Biochemist: The target is bacteriophage lambda head decoration protein D, from Brevibacillus: MLTQDRNTKQMATADRLILPIAANTVIYQGGLVAINAAGEAVPAAATAGLKVAGRAEAHVDNRYSGTGENSIAVGRGIFLYRNSTANPVTAAQLLEDCFVEDDETVRVSTAGTNIRAGKVISLDAKGVWVEIR

The starting nanobody is: QVQLVESGGGLVQAGGSLRLSCAASGLTFSIYLVGWFRQAPGKEREFVAAILKSGSTLYADSVKGRFTISRDNSKNTQYLQMNSLKPEDTAVYYCAAVTIRYGGYPTADTYWGQGTQVTVSS

The predicted pose of the binder on its target:
Amino acid sequence: MLTQDRNTKQMATADRLILPIAANTVIYQGGLVAINAAGEAVPAAATAGLKVAGRAEAHVDNRYSGTGENSIAVGRGIFLYRNSTANPVTAAQLLEDCFVEDDETVRVSTAGTNIRAGKVISLDAKGVWVEIR
Amino acid sequence: QVQLVESGGGLVQAGGSLRLSCAASGLTFSIYLVGWFRQAPGKEREFVAAILKSGSTLYADSVKGRFTISRDNSKNTQYLQMNSLKPEDTAVYYCAAVTIRYGGYPTADTYWGQGTQVTVSS
Repeated sequence: MLTQDRNTKQMATADRLILPIAANTVIYQGGLVAINAAGEAVPAAATAGLKVAGRAEAHVDNRYSGTGENSIAVGRGIFLYRNSTANPVTAAQLLEDCFVEDDETVRVSTAGTNIRAGKVISLDAKGVWVEIR
Repeated sequence: QVQLVESGGGLVQAGGSLRLSCAASGLTFSIYLVGWFRQAPGKEREFVAAILKSGSTLYADSVKGRFTISRDNSKNTQYLQMNSLKPEDTAVYYCAAVTIRYGGYPTADTYWGQGTQVTVSS
């Protein structure tokens, strides 16, 4: 039982990740970031084995560098990404999943590879509000 | 505890009208989005209509021009006016509300009502 105050440490918040960046890779601030099978951050794409991690909080250039020479802070939250022209998210997907088209664009599922981006919270003329947790 | 309570469902002849209401209680945050979804027997739940905090409205194509969503923020109540009803509109209608929490990173909390039956006879 405590008899005085204690400095109870907290972990870094669960809303942010620090990830090593894959070799020869650029990650742009605000871009959608995924983790590959090796645990490295890459720009999100419709590529089998990727898992979306969140939004890039900085621009980091890891070209001509090895894995892990640079790292990226990735944030979780609700973010506005572009809506696909070819496979648009519509109101039918409100409160359902949307999928990665590229590192700035989300879409509905297709017959090809579907990498979950997050939950559709809202739509507007500028794009899709996506919750990434 | 947040609760959503639907009312206004029932039996109506094709071409008729119904007004659904959804009253929210137990909310301590602003509602970001309120909406209606429906599920007919043997089918997946489908989106019907939503109204955002901004006042912007969204409608499924199948109901545009016939249904109107509105809300009264002073009563924490949203309404779905359903006109020119068709037998295809027969379903259980569910109210939904989305709130945003800002403790740490933003998260969306989604609340569902228990549903109200709408039956449109031919």

Every structure and binding outcome discussed here is computed rather than measured.

Numbering each chain sequentially, what does the nanobody mutant A50D+G104A+A108V+T110S do?

Structural biologist: Binder Ala50 and Gly104 graze target Leu94 and Asp15. Ala108 meets target Ile121 and Glu131, and Thr110 hydrogen-bonds to target Lys119. The predicted loss is large, with no reliable pose. Crowding or a buried charge could be responsible.

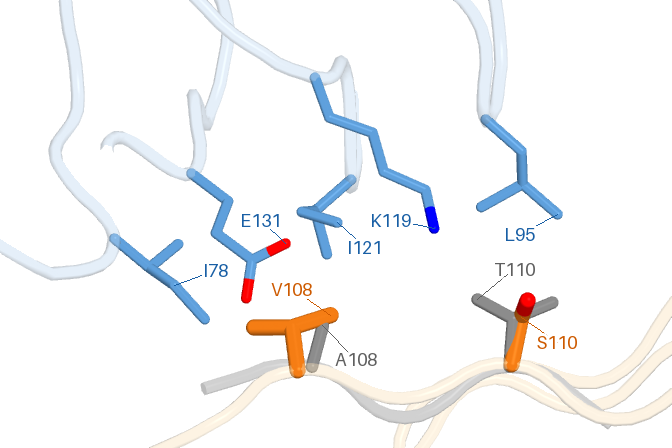
A108V+T110S overlaid on the earlier pose near target Lys119 and Ile121, with old side chains gray, new ones orange and target residues blue. Here and below, any dashes link polar atoms that lie close in one sampled model; the description keeps to bonds found in a majority of the models.

Biochemist: And I100E+T107Y?

Structural biologist: Binder Ile100 rests on target Ile78, while Thr107 skims target Ile78, Glu131 and Arg133. The calculation strongly disfavors the pair and cannot place the nanobody reliably. Glutamate probably suits that hydrophobic contact poorly.

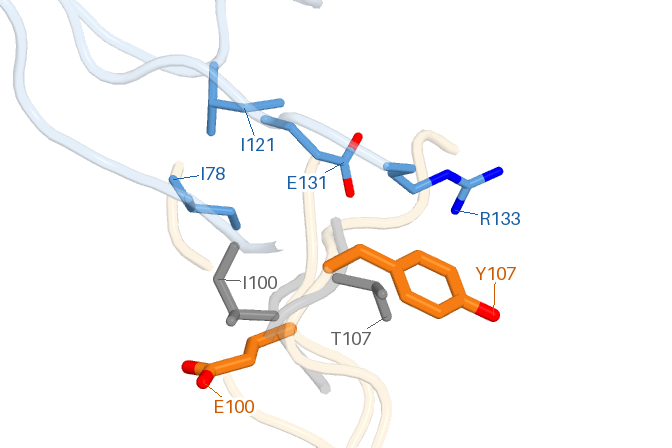
I100E+T107Y overlaid on the earlier pose near target Ile78 and Arg133.

Biochemist: What about A50I alone?

Structural biologist: Binder Ala50, in CDR2, just reaches target Leu94. Predicted binding is far weaker, without a dependable pose. Isoleucine is also hydrophobic, so its bulk is the likelier problem.

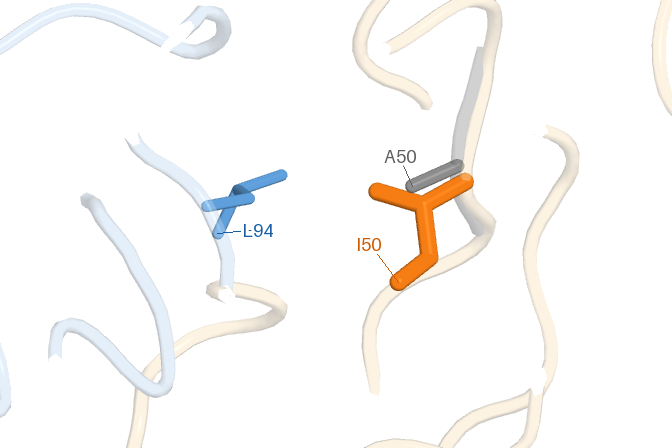
A50I overlaid on the earlier pose beside target Leu94.

Biochemist: How does G104L+Y105R+A108G+T110R fare?

Structural biologist: All lie in CDR3, where Tyr105 contacts target Asp15, Arg76, Gly77 and Arg133, and Ala108's backbone bonds to target Glu131. The modelled interface deteriorates sharply, leaving no trustworthy arrangement. Losing the ring and adding positive charges near target Arg76 and Lys119 may both contribute.

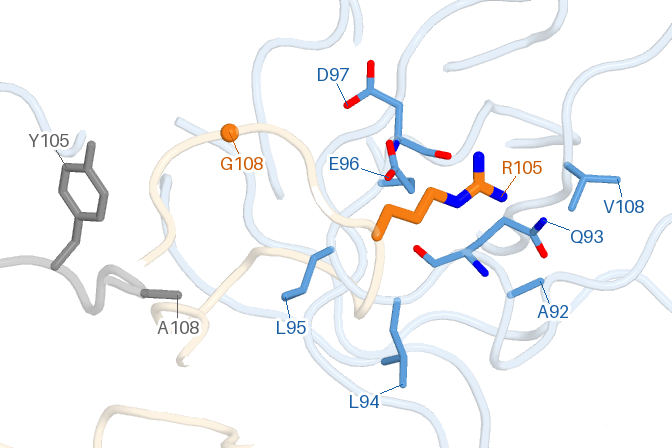
Y105R+A108G overlaid on the earlier pose, with target Leu94, Leu95 and Glu96.

Biochemist: And P106W+T110I?

Structural biologist: Binder Pro106 lies against target Ile78, and Thr110 bonds to target Lys119. This is a predicted gain and becomes the reference, the design we build on. Trp106 keeps the Ile78 contact, and Ile110 trades the hydrogen bond for packing against target Leu95 and Lys119. Target Arg133 gains contact with binder Thr107 and a bond to Ala108's backbone. More hydrophobic burial plausibly helps, though neither replacement can be credited alone.

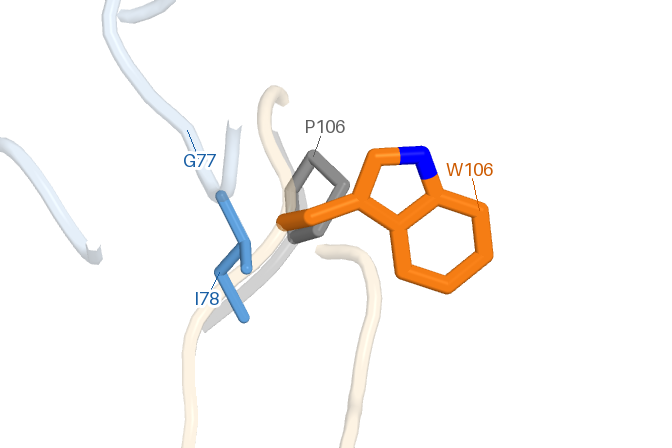
P106W beside target Gly77 and Ile78.

Biochemist: What does L33F+Y105L do?

Structural biologist: Binder Leu33, in CDR1, contacts target Leu94, and Tyr105 covers the patch around target Arg76. The mutant is predicted to be highly deleterious, its placement uncertain. Phenylalanine may crowd one site, or leucine underfill the other.

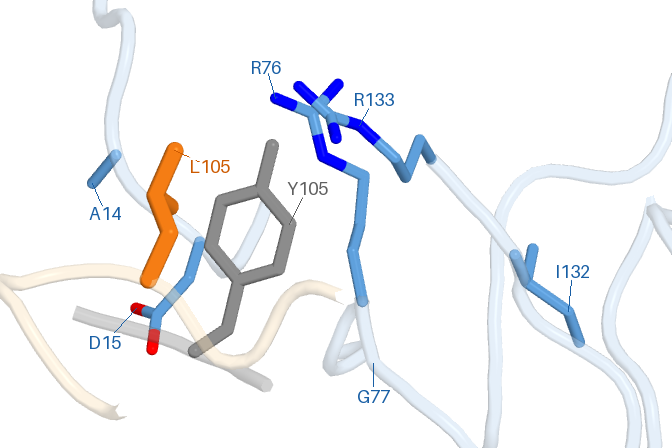
Y105L near target Asp15, Arg76 and Arg133.

Biochemist: And T107N by itself?

Structural biologist: Binder Thr107 leans on target Arg133. Predicted binding is much weaker. Asn107 only brushes target Ile78, Glu131 and Arg133, suggesting that threonine's branched shape supports packing that the more polar amide cannot.

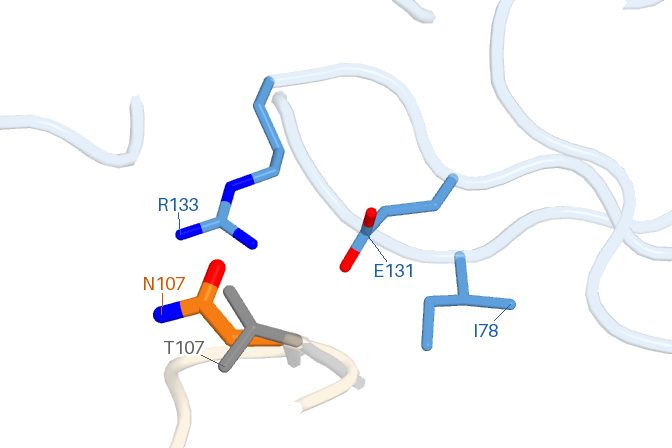
T107N beside target Ile78, Glu131 and Arg133.

Biochemist: What about L33I+Y105P+T107V+I110L?

Structural biologist: The original residues touch target Leu94, Arg76, Arg133 and Leu95, respectively, among others. A large predicted loss follows, with no settled pose. Proline removes the aromatic ring and could distort CDR3, but its effect is not isolated.

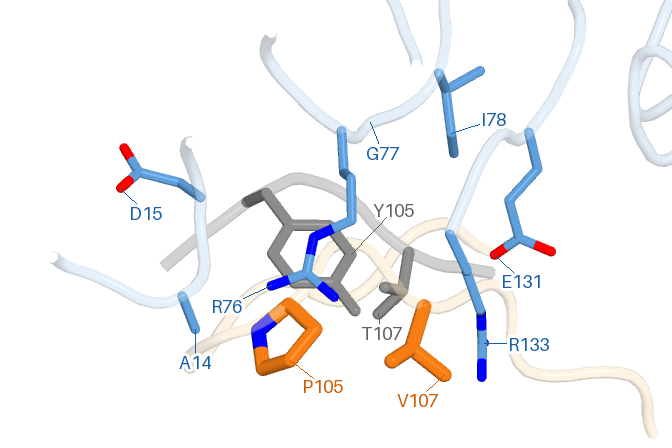
Y105P+T107V overlaid on the earlier pose near target Arg76 and Arg133.

Biochemist: And the single replacement L33R?

Structural biologist: Binder Leu33 sits against target Leu94. Arginine is strongly disfavored by the calculation, and no convincing complex emerges. A long, charged side chain probably fits badly into this hydrophobic contact.

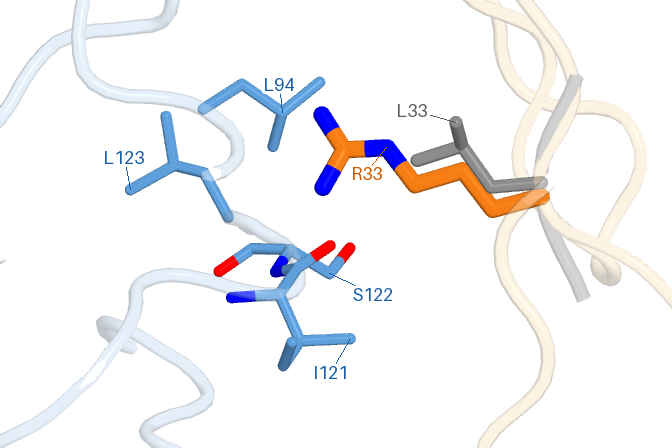
L33R overlaid on the earlier pose near target Leu94 and Leu123.

Biochemist: How about L33I+G104H+Y105A+I110W?

Structural biologist: Binder Leu33 and Ile110 cover target Leu94 and Leu95, while Gly104 and Tyr105 adjoin target Asp15. Predicted binding is far weaker, and the new contacts are unclear. Alanine may leave a gap, or tryptophan may be too large.

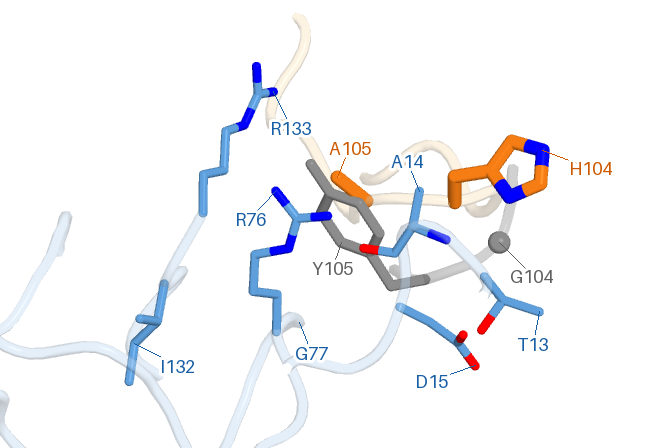
Y105A+G104H overlaid on the earlier pose near target Asp15 and Arg76.

Biochemist: What happens with S30R?

Structural biologist: Binder Ser30, in CDR1, has no persistent target contact. The replacement is predicted to be beneficial and joins the reference. Arg30 has no steady partner either, and binder Arg101 now approaches the like-charged target Arg133. The contacts do not explain this gain.

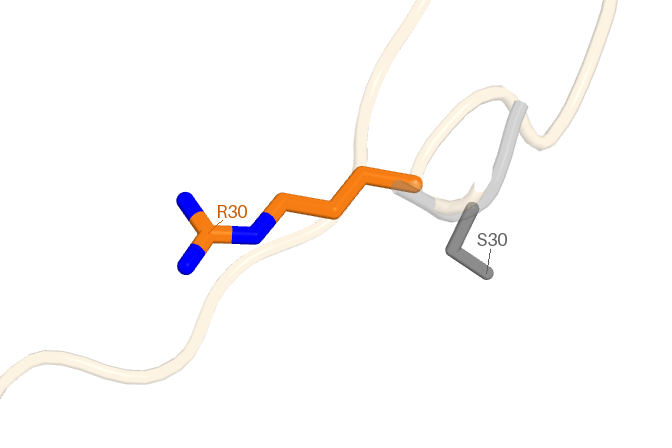
S30R, with no target residue close enough to draw.

Biochemist: And A108V alone?

Structural biologist: Binder Ala108 nestles against target Ile121, its backbone bonding to target Glu131 and Arg133. The predicted loss is large, with no reliable docking. Those bonds likely require a closer approach than valine allows.

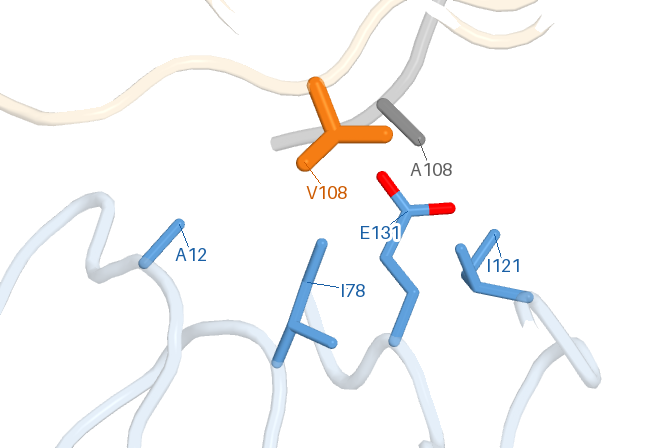
A108V near target Ile121 and Glu131.

Biochemist: What about Y32I+V98F+I100M+W106Q?

Structural biologist: Binder Tyr32 contacts target Ile121 and Ser122, Val98 meets target Leu95, and Ile100 and Trp106 share target Ile78. The modelled interface deteriorates severely, leaving the pose unresolved. Reshaping so much packing at once probably spoils the fit.

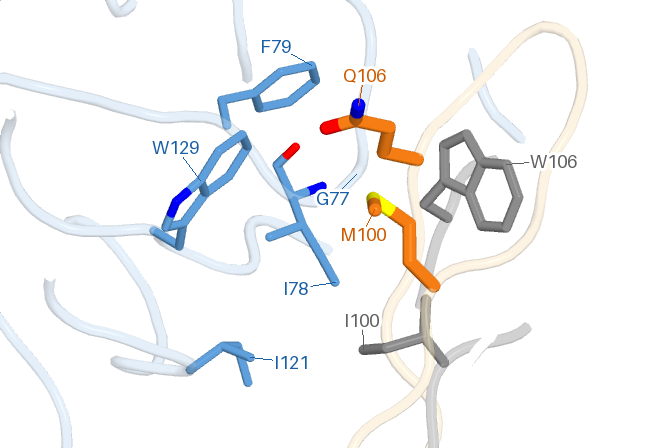
W106Q+I100M near target Ile78 and Ile121.

Biochemist: And L52V+S54D?

Structural biologist: In CDR2, Leu52 grazes target Ser122 and Ser54 has no lasting partner. The pair is predicted to be neutral, so the reference stands. Binder Arg101 is no longer near target Arg133, but both replaced positions remain peripheral, which may explain the tolerance.

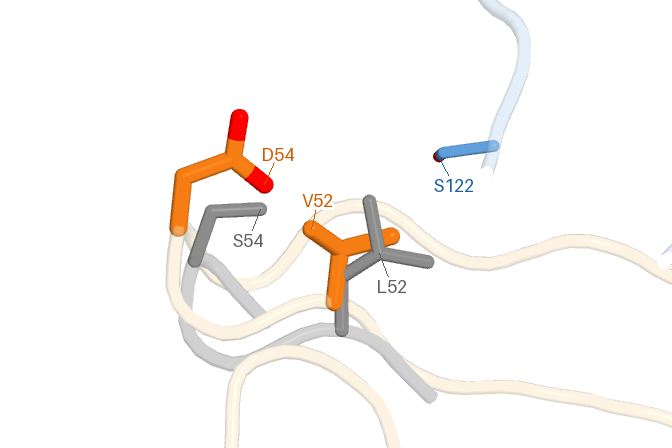
L52V+S54D with target Ser122.

Biochemist: How does I100W+T107E fare?

Structural biologist: Binder Ile100 touches target Ile78, and Thr107 touches target Arg133. The calculation heavily disfavors this mutant and yields no credible pose. Glutamate could in principle pair with arginine, but tryptophan's bulk or the loss of threonine may dominate.

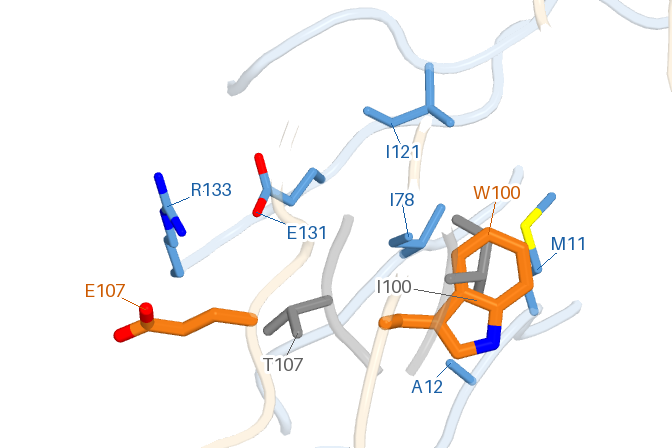
T107E+I100W near target Ile78, Glu131 and Arg133.

Biochemist: What about Y32F+L52V+Y59K+W106Y?

Structural biologist: Binder Tyr32 hydrogen-bonds to target Ser122, Leu52 and Tyr59 skim target Ser122 and Ala91, and Trp106 covers target Ile78. The modelled interface improves, and all four enter the reference. Phe32 loses the bond but still lies against target Ile121 and Ser122, Tyr106 keeps the Ile78 contact, and Val52 and Lys59 remain marginal. Binder Leu58 newly reaches target Leu123, which may help, though no single replacement can be credited.

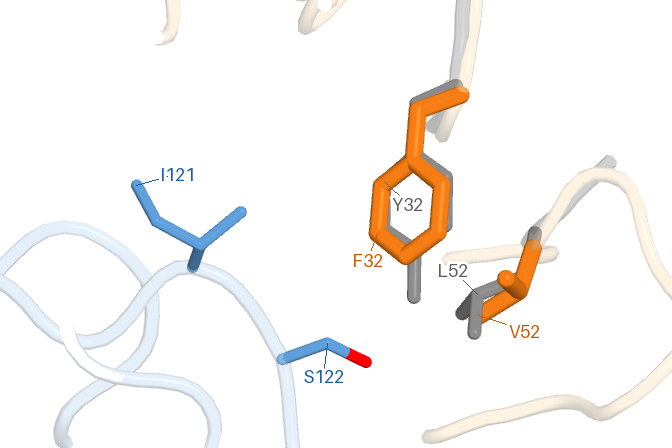
Y32F+L52V beside target Ile121 and Ser122.

Biochemist: And V52T+L58I+G104D+Y105D?

Structural biologist: Binder Val52 brushes target Ser122, Leu58 contacts target Leu94 and Leu123, and Gly104 and Tyr105 border target Asp15. Predicted binding is much weaker, with no clear placement. The new aspartates may repel Asp15, besides costing the aromatic ring.

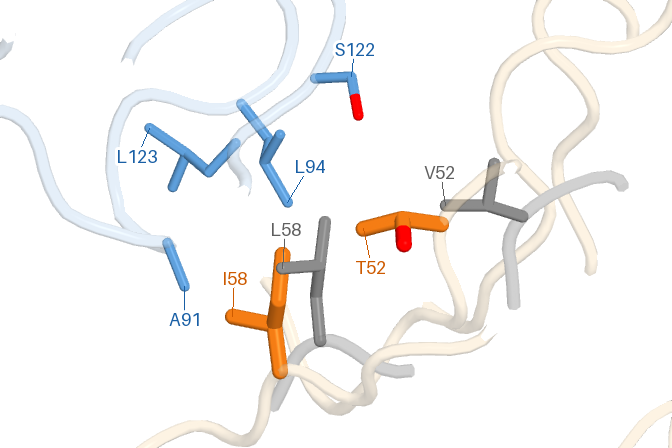
L58I+V52T near target Leu94, Ser122 and Leu123.

Biochemist: What does G104L+Y106F do?

Structural biologist: Binder Gly104 scarcely reaches target Asp15, and Tyr106 rests on target Ile78. The result is a large predicted loss. Leu104 now presses against Asp15 and Phe106 retains Ile78, but binder Arg45 loses its salt bridge to target Glu96, and Leu58 loses target Leu123. Replacing the flexible glycine may shift the nanobody, although the missing hydroxyl could also matter.

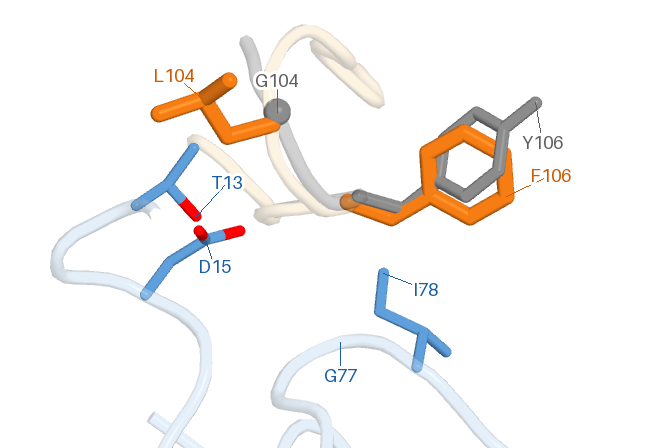
Y106F+G104L beside target Asp15 and Ile78.

Biochemist: Which design is best overall?

Structural biologist: S30R+Y32F+L52V+Y59K+P106Y+T110I has a confidently modelled interface and a large predicted gain over the start: QVQLVESGGGLVQAGGSLRLSCAASGLTFRIFLVGWFRQAPGKEREFVAAIVKSGSTLKADSVKGRFTISRDNSKNTQYLQMNSLKPEDTAVYYCAAVTIRYGGYYTADIYWGQGTQVTVSS

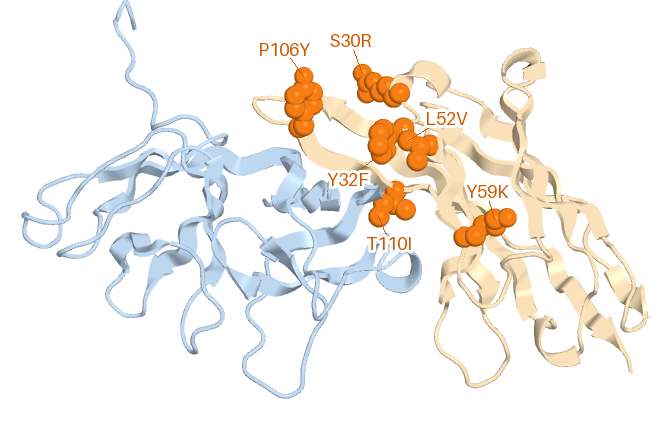
The final complex, with the target pale blue, the binder pale orange and side chains that differ from the start as orange spheres.

Biochemist: So what does this target want from a binder?

Structural biologist: The predictions favor closely fitted hydrophobic side chains. Binder Leu33, Phe47 and Leu58 surround target Leu94, while Phe37, Val98 and Ile110 cover target Leu95. They favor aromatic rings at binder position 32 against target Ile121, at 105 over target Asp15, Arg76 and Gly77, and at 106 against target Ile78, though that evidence comes from combined replacements. They also favor keeping binder Thr107, a small Ala108 whose backbone reaches target Glu131 and Arg133, and Arg45 paired with target Glu96.

On the binder, they disfavor arginine at 33, asparagine at 107 and extra bulk at 50 or 108. Every mutant replacing Gly104 or Tyr105 is also a large predicted loss, always alongside other changes, so both are safest kept.